# Shaping a nanobody against a DUF4440 protein

The starting design is a 120-residue nanobody with no reliably predicted way of sitting on its target, a DUF4440 domain-containing protein from Enterobacterales. All structures here are computed, and every change in binding is a prediction, not a measurement.

Target sequence: MTVVLDEIKALECSLHGVRRKDKLWLEKVLHADFREITRSGVMVDRQQTVAALTAETQDLRLEAEGFQLQTLNESCVILTYKTFLNRGNENRRYTLRASCWTNAGGTGWQMIFHQGTPAAETLTCG

Starting nanobody: QVQLQESGGGLVQAGGSLRLSCAASGSTIGIDSMGWYRQAPGKQRELVAAITIGGSTNYANSVKGRFTISRDNAANTVYLQMNSLKPEDTAVYYCNVLKDIVSIGPRDYWGQGTQVTVSS

Modelled complex:
């Protein structure tokens, strides 16, 4: 489990950095049936996600913490964690995140689902 | 990709009011949070108020009861009504837009800032 957590965490975080703009990388890590629900409540499919990420021009300063892994079986896990944008102030605004990763196809782990939800204010008091 | 047009700053006497506006244009699909930060000389930029697309608000304790944030989702415009202004409110006020068309990676957009000066 710890080795799988480290692997899934590394793959998740690769989408927080420079590789998030790399179309070949995205096509490797995003499952064919990938979909996500945005913070604003919009369902987005794989094609829309790839198009949005590859068109991005700004650097990302996303900080992630609190990773926890739930193992459903050998080939399916749920990763939960929280993120904030590092703006150099103490008033952090967290997004709670969940991802489902699968390795049922035998080609490596792929993200099949992601959702970001604004954290409740009482949970983010620091 | 997102252009922010701020207005409404200026000089006002203590106890007075100002209304700030910020209109977002360009690539606006995926805008979730809109809001205002401020920075006084020698201080770090701090949150003043923010509002999500669903209408949830967050205020700094120092402005609660005096400032009201609102938004027009159709116009992609956020407003900050600032009442009972104090000299401590003097700062450059920055519009902030959080765009999250893909939930994996939000992107910040910032206005150029508008000066608010509250004289005693």
């Amino acid at each position: 489990m710890t080795v799988v957590l480290d692997e899934i965490k590394a793959l998740e975080c690769s989408l927080h950095g420079v590789r998030r703009k790399d179309k070949l990388w995205l096509e490797k890590v995003l499952h064919a049936d990938f979909r996500e629900i945005t913070r604003s409540g919009v369902m987005v499919d794989r094609q829309q996600t790839v198009a949005a990420l590859t068109a991005e021009t700004q650097d990302l300063r996303l900080e992630a913490e609190g990773f926890q892994l739930q193992t459903l079986n050998e080939s399916c896990v749920i990763l939960t964690y929280k993120t904030f944008l590092n703006r150099g102030n103490e008033n952090r605004r967290y997004t709670l995140r969940a991802s489902c990763w699968t390795n049922a196809g035998g080609t490596g782990w792929q993200m099949i689902f992601h959702q970001g939800t604004p954290a409740a204010e009482t949970l983010t008091c620091g | 990709q997102v252009q922010l047009q701020e207005s409404g700053g200026g000089l006002v006497q203590a106890g007075g009011s100002l209304r700030l506006s910020c209109a977002a244009s360009g690539s606006t699909i995926g805008i979730d949070s809109m809001g205002w930060y401020r920075q006084a000389p020698g201080k770090q930029r701090e949150l003043v108020a923010a509002i999500t697309i669903g209408g949830s608000t967050n205020y700094a304790n120092s402005v609660k009861g005096r400032f009201t944030i609102s938004r027009d989702n159709a116009a992609n415009t956020v407003y900050l009504q600032m009442n009972s202004l104090k000299p401590e409110d003097t700062a450059v006020y920055y519009c902030n837009v959080l765009k999250d068309i893909v939930s994996i990676g939000p992107r910040d957009y910032w206005g150029q800032g508008t000066q608010v000066t509250v004289s005693s």

Residues are numbered sequentially along each chain, not by an antibody scheme. Each mutant is built on, and compared with, the best design so far, called the working design.

## The binding loops and the target's 38–40 stretch

With G30N + P106Q, the modelled interface improves greatly, and this becomes the working design. A definite pose appears, with CDR1's Asn30 against the target's Val42 and CDR3's Gln106 grazing Arg39, Gln58 and Leu60. Exchanging glycine and proline alters the shapes a loop can take, which may matter more than these modest contacts.

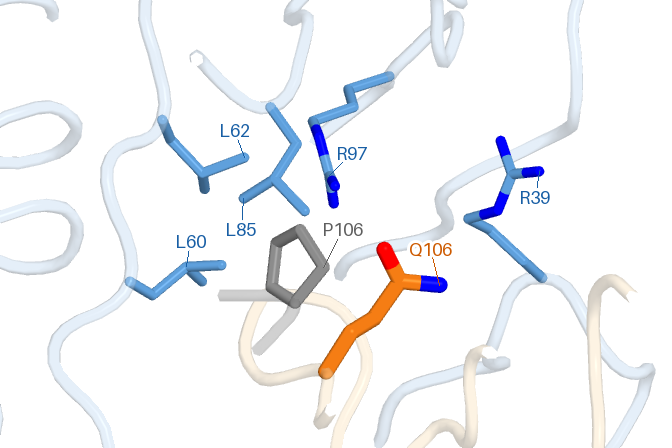
P106Q near target Arg39, Leu60 and Leu85, with the old side chain gray, the new one orange and target residues blue. Each close-up shows one of several predicted models, with close polar atoms joined by dashes; the discussion ignores those that don't recur across predictions.

A50L + D100N brings a large predicted loss, leaving no reliable pose. In the working design, CDR2's Ala50 rests on the target's Arg93, while CDR3's Asp100 hydrogen-bonds to Thr38, Ser40 and the backbone of Arg39 and Ser40. Asparagine swaps an accepting oxygen for a donor group, which could upset that network, although the bulkier leucine may contribute.

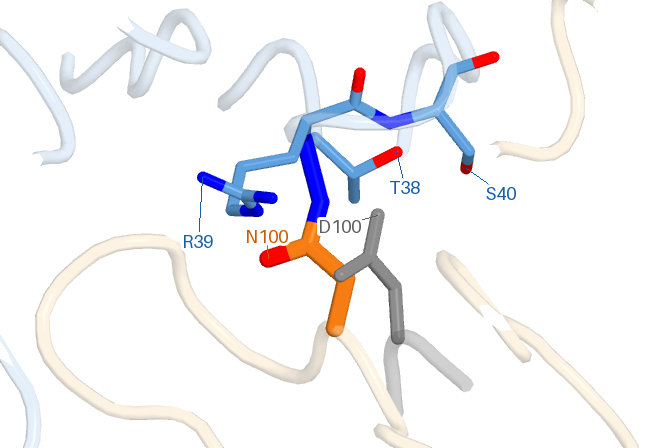
D100N beside target Thr38, Arg39 and Ser40.

Under S33A + Y59D, the modelled interface deteriorates sharply and the pose dissolves. Alanine cannot make the hydrogen bond from CDR1's Ser33 to the target's Arg93. CDR2's Tyr59 has no lasting target contact, so any cost there may be indirect.

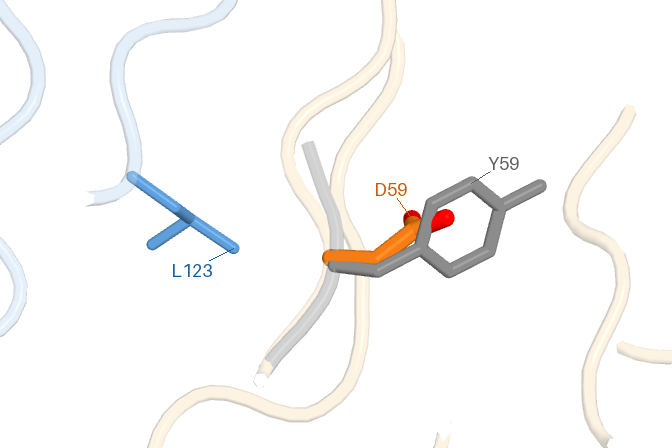
Y59D near target Leu123, with the mutant laid onto the earlier design's pose.

I29S + I104T gives a large predicted loss, with no settled pose. CDR1's Ile29 makes no consistent contact, but CDR3's Ile104 nestles against the target's Leu15, Leu53 and Leu62, its backbone bonding to Arg20. Smaller, more polar threonine may hold those leucines less well in this setting.

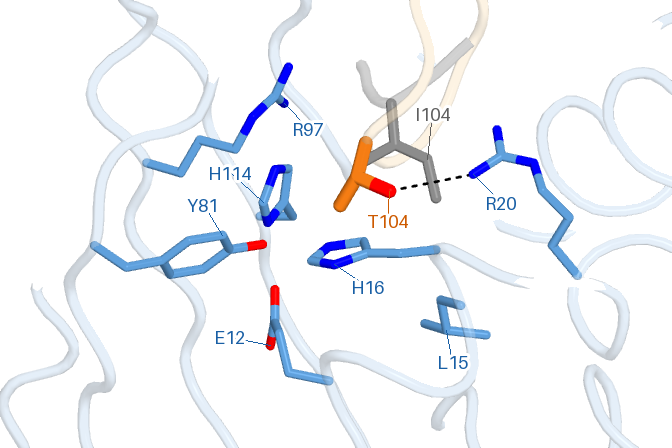
I104T among target Leu15, His16, Arg20 and Arg97.

For I53G + I104F + Q106V, the predicted loss is also large, and the pose is gone. Glycine removes the CDR2 side chain lying on the target's Ser40, phenylalanine may crowd the site that holds Ile104, and valine replaces the lightly engaged Gln106. Their effects cannot be separated.

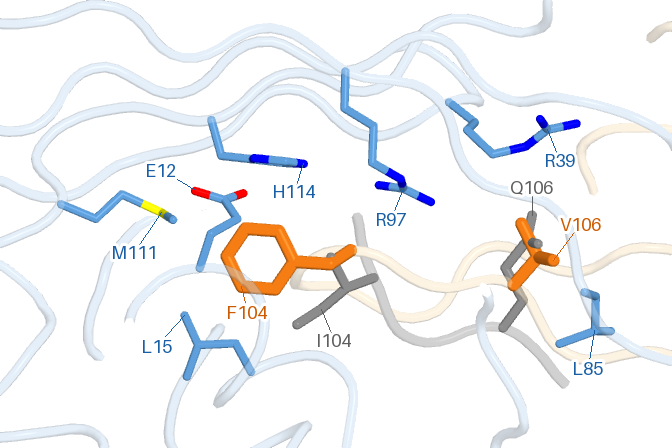
I104F and Q106V near target Leu15, Arg39, Leu85 and His114.

The modelled interface deteriorates with D32P + Y59F, though a pose survives. CDR1's Pro32 lies against the target's Arg39 and Ser40 but cannot keep Asp32's salt bridge to Arg39, and Phe59 only brushes Asn91. The binder's Asp100 now pairs with Arg39 and gives up its hydrogen bonds to Thr38 and Ser40, which Asn30 takes over. That reshuffle appears to be a poor trade.

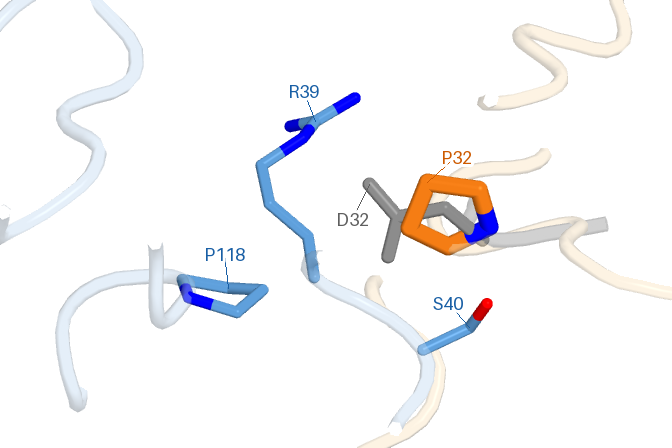
D32P beside target Arg39, Ser40 and Pro118.

N58D + D100N produces a large predicted loss and no dependable pose. CDR2's Asn58 only skims the target's Glu121 and Thr122, so disturbing Asp100's hydrogen bonds is the likelier cause.

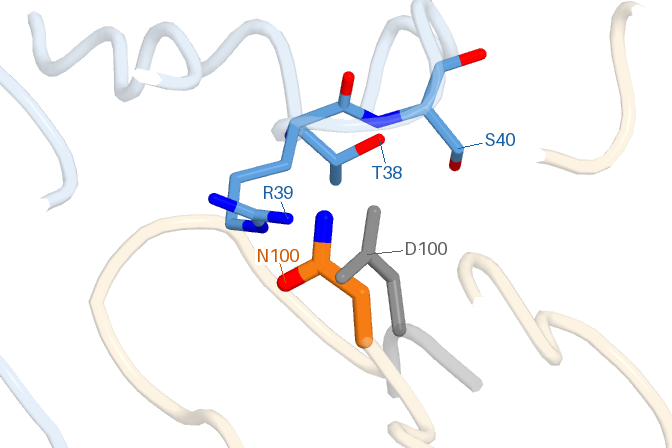
D100N with target Thr38, Arg39 and Ser40.

With Y59T + L98Y + D100N, the modelled interface deteriorates severely, again without a clear pose. Besides changing Asp100 and the unengaged Tyr59, this mutant puts a large ring where CDR3's Leu98 meets the target's Leu85, possibly spoiling a close hydrophobic fit.

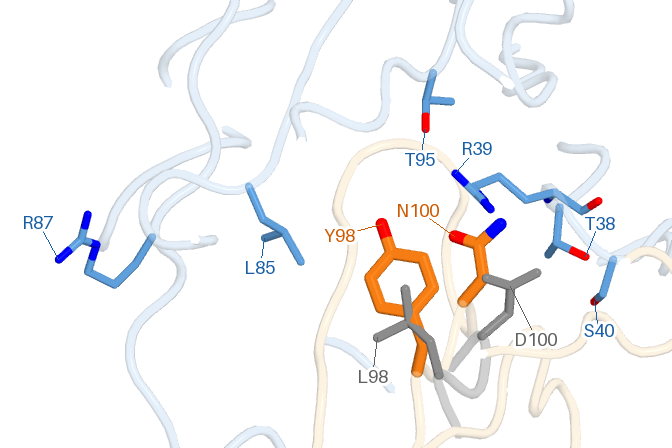
D100N and L98Y near target Thr38, Ser40, Leu85 and Arg87.

D100N + I104T is another large predicted loss, and the pose vanishes. It alters both CDR3's polar hold on the target's 38–40 stretch and its hydrophobic hold on the leucines, perhaps leaving this design too little support.

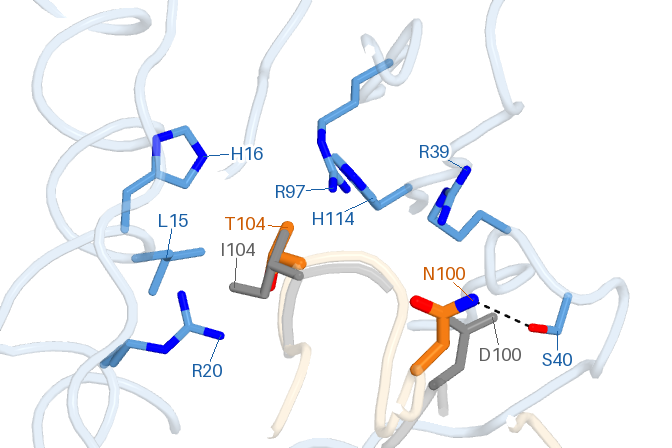
I104T and D100N near target Leu15, His16, Arg39 and Ser40.

## CDR2, CDR3 and the target's helices

N58D + G105L yields a predicted gain and becomes the working design. Asp58 hydrogen-bonds to the target's Asn91. In CDR3, where Gly105 hardly reached the target, Leu105 lies against Ala52 and Glu56. The binder's Val102 also picks up Val44 and Ala52, and framework Leu47 meets Glu90, while Asn30 leaves Val42. Fuller packing along the helix plausibly helps, though neither replacement is tested alone.

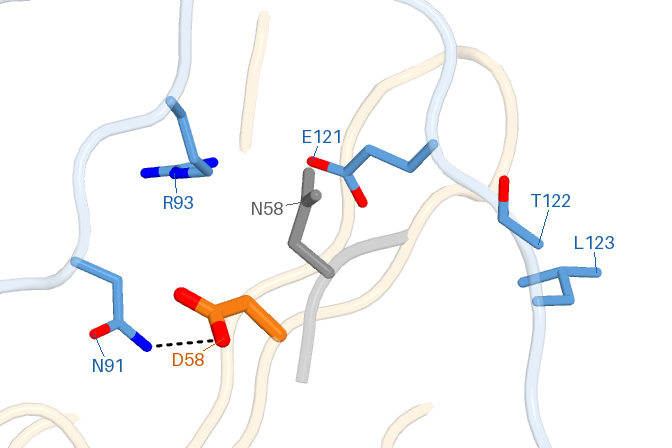
N58D near target Asn91, Arg93, Glu121 and Thr122.

On this new background, I29S + I104T gives a predicted loss but keeps a pose. Ser29 drops Ile29's faint touch on the target's Val42. Ile104 was contacting Leu15, His16, Leu53, Leu60 and Leu62; threonine keeps His16 and Leu62, reaches His114 and bonds to Arg20 through its backbone, but releases the other leucines. The recent replacements may be what preserves the pose.

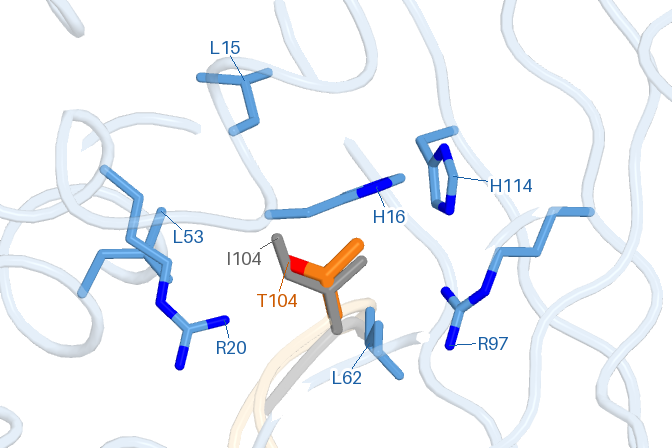
I104T among target Leu15, His16, Leu53, Leu62 and His114.

The modelled interface also deteriorates with D100E + I104T. Glu100 retains aspartate's hydrogen bonds to the target's 38–40 stretch and adds packing on Arg39, while Thr104 touches only His16 and Leu62. Thinner packing is a possible cause, especially as the binder's Val102 also leaves Val44.

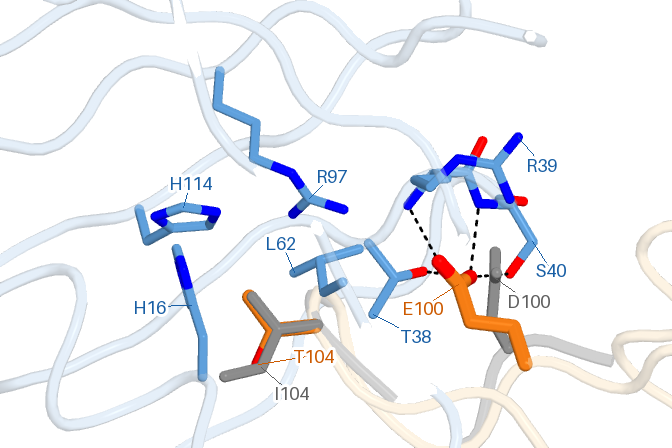
I104T and D100E near target His16, Thr38, Ser40 and Leu62.

S33Y + I104D causes a large predicted loss, with no stable pose. Tyrosine adds bulk where Ser33 now just grazes the target's Arg93, and aspartate brings a charge among the leucines around Ile104, where shedding its water is probably costly.

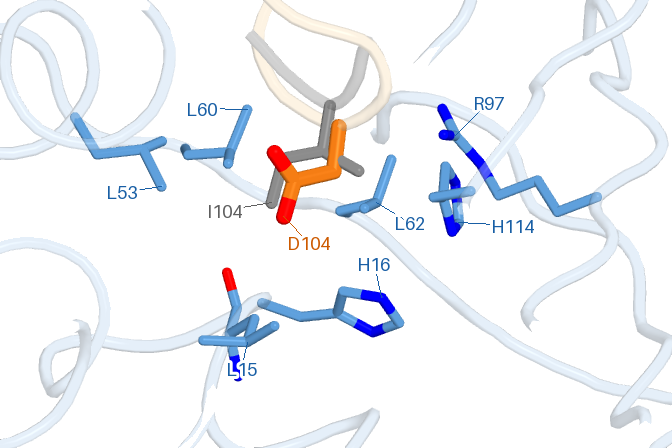
I104D among target Leu15, Leu53, Leu60 and Leu62.

With N96I + I104G, the modelled interface deteriorates drastically and the pose is lost. CDR3's Asn96 has only a marginal contact with the target's Arg87. Glycine at 104 removes a well-packed side chain and loosens the loop, which seems the greater disruption.

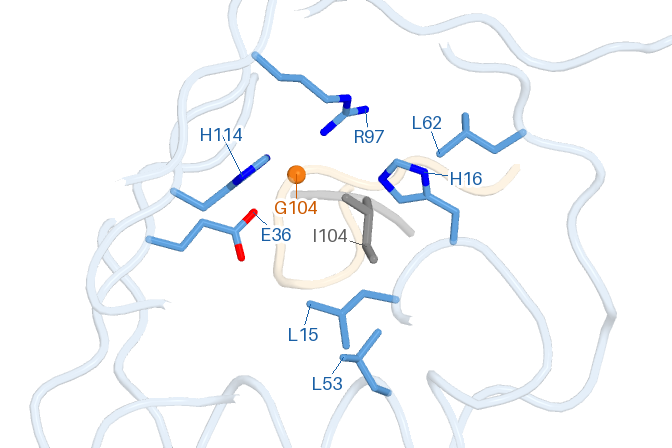
I104G near target Leu15, His16, Leu53 and Leu62.

A50L + D100N + I104T delivers a predicted gain and is carried forward as the working design. Leu50 presses on the target's Arg93, which alanine was by now scarcely touching. Asn100 loses Thr38 but hydrogen-bonds to Arg39 and Ser40, and Thr104 sits against His16, Leu62 and Arg97. The binder's Val102 gains Thr49, and Ser103 bonds to Glu36 through its backbone.

Each of these replacements has appeared in a mutant that fared worse, so their value seems to depend on context. Leu50, together with Asp58 and Leu105, may support a slightly different seating that suits Asn100 and Thr104.

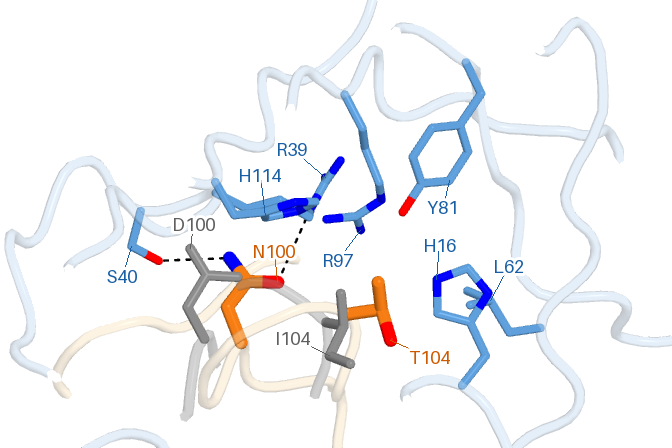
I104T and D100N near target His16, Arg39, Ser40, Leu62 and Arg97.

## Along CDR3, from position 102 to 107

T104S + R107Y leads to a large predicted loss, although a pose remains. Ser104, lacking threonine's methyl group, leaves the target's His16 and Leu62 to bond with the backbone of Arg39 and Gly116. Tyr107 still lies on Glu56 and Gln58 and adds Leu60, but forfeits Arg107's salt bridge to Glu56. The binder's Leu105 also slips off Arg20, Leu53 and Glu56, suggesting that the loop has shifted.

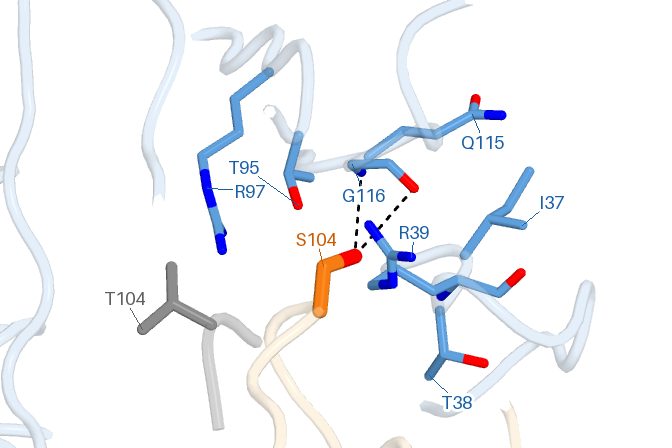
T104S near target Arg39, Arg97 and Gly116.

The modelled interface deteriorates under L50G + S103K. Lys103 keeps serine's backbone bonds to the target's Glu36 and Arg97, and adds a salt bridge to Glu12, a hydrogen bond to Tyr81 and packing on Leu15, Met111 and His114. Gly50, however, all but loses Arg93. That loss, or the cost of burying lysine, may outweigh the new contacts.

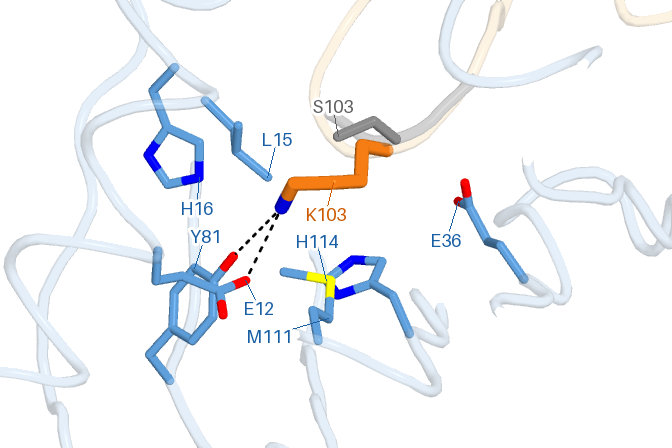
S103K among target Glu12, Leu15, Tyr81, Met111 and His114.

V102L + R107K results in a large predicted loss, with no convincing pose. Val102 fits against the target's helical Thr49, Ala52 and Leu53, where longer leucine may be cramped. Lysine keeps Arg107's charge but may not reproduce its fit on Glu56 and Gln58. Either conservative replacement could be responsible.

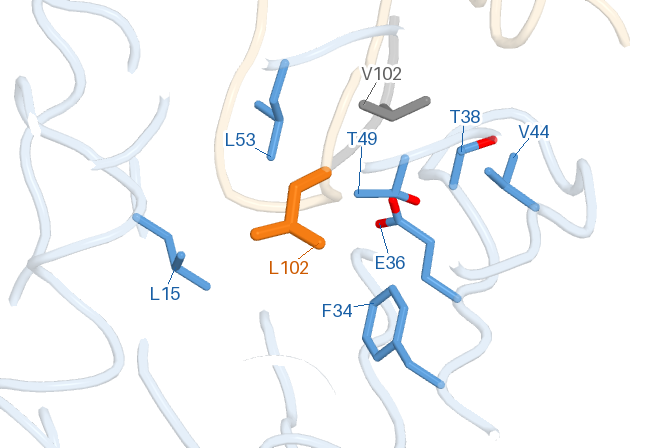
V102L near target Val44, Thr49 and Leu53.

## What this target wants

The best design carries G30N + A50L + N58D + D100N + I104T + G105L + P106Q. It has a confidently modelled interface and a large predicted gain over the start.

Final sequence: QVQLQESGGGLVQAGGSLRLSCAASGSTINIDSMGWYRQAPGKQRELVALITIGGSTDYANSVKGRFTISRDNAANTVYLQMNSLKPEDTAVYYCNVLKNIVSTLQRDYWGQGTQVTVSS

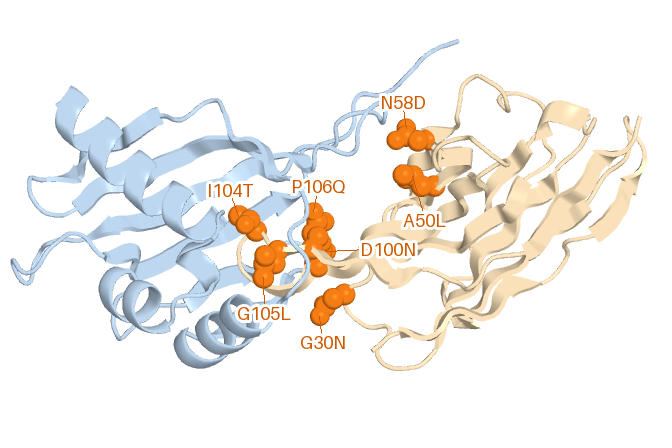
The final complex, with the target pale blue, the binder pale orange and side chains that differ from the start as orange spheres.

The predictions favor an interface carried mainly by CDR3. They prefer a compact valine at binder position 102 against the helix around Ala52, and leucines at 98 and 105 against the target's Leu85 and Leu53. Position 104 suits a branched, uncharged side chain: isoleucine, or threonine alongside Leu50, Asp58, Asn100 and Leu105. Position 100 calls for hydrogen bonding to the target's Arg39 and Ser40, from aspartate or, in that same company, asparagine.

Around this core, the models favor complementary charges: the binder's Asp32, Arg107 and Asp108 pair with the target's Arg39, Glu56 and Arg87. The binder's Leu50 covers Arg93, Asp58 bonds to Asn91, and framework Tyr37 and Leu47 meet Glu90. Asn30 and Gln106, which arrive with the first definite pose, are worth keeping.

The predictions argue against a charged, aromatic or very small residue at 104, extra bulk at 98 or 102, and giving up the salt bridges at 32 and 107. Because every mutant combines replacements, these preferences are inferences, and they may shift as neighbouring residues change.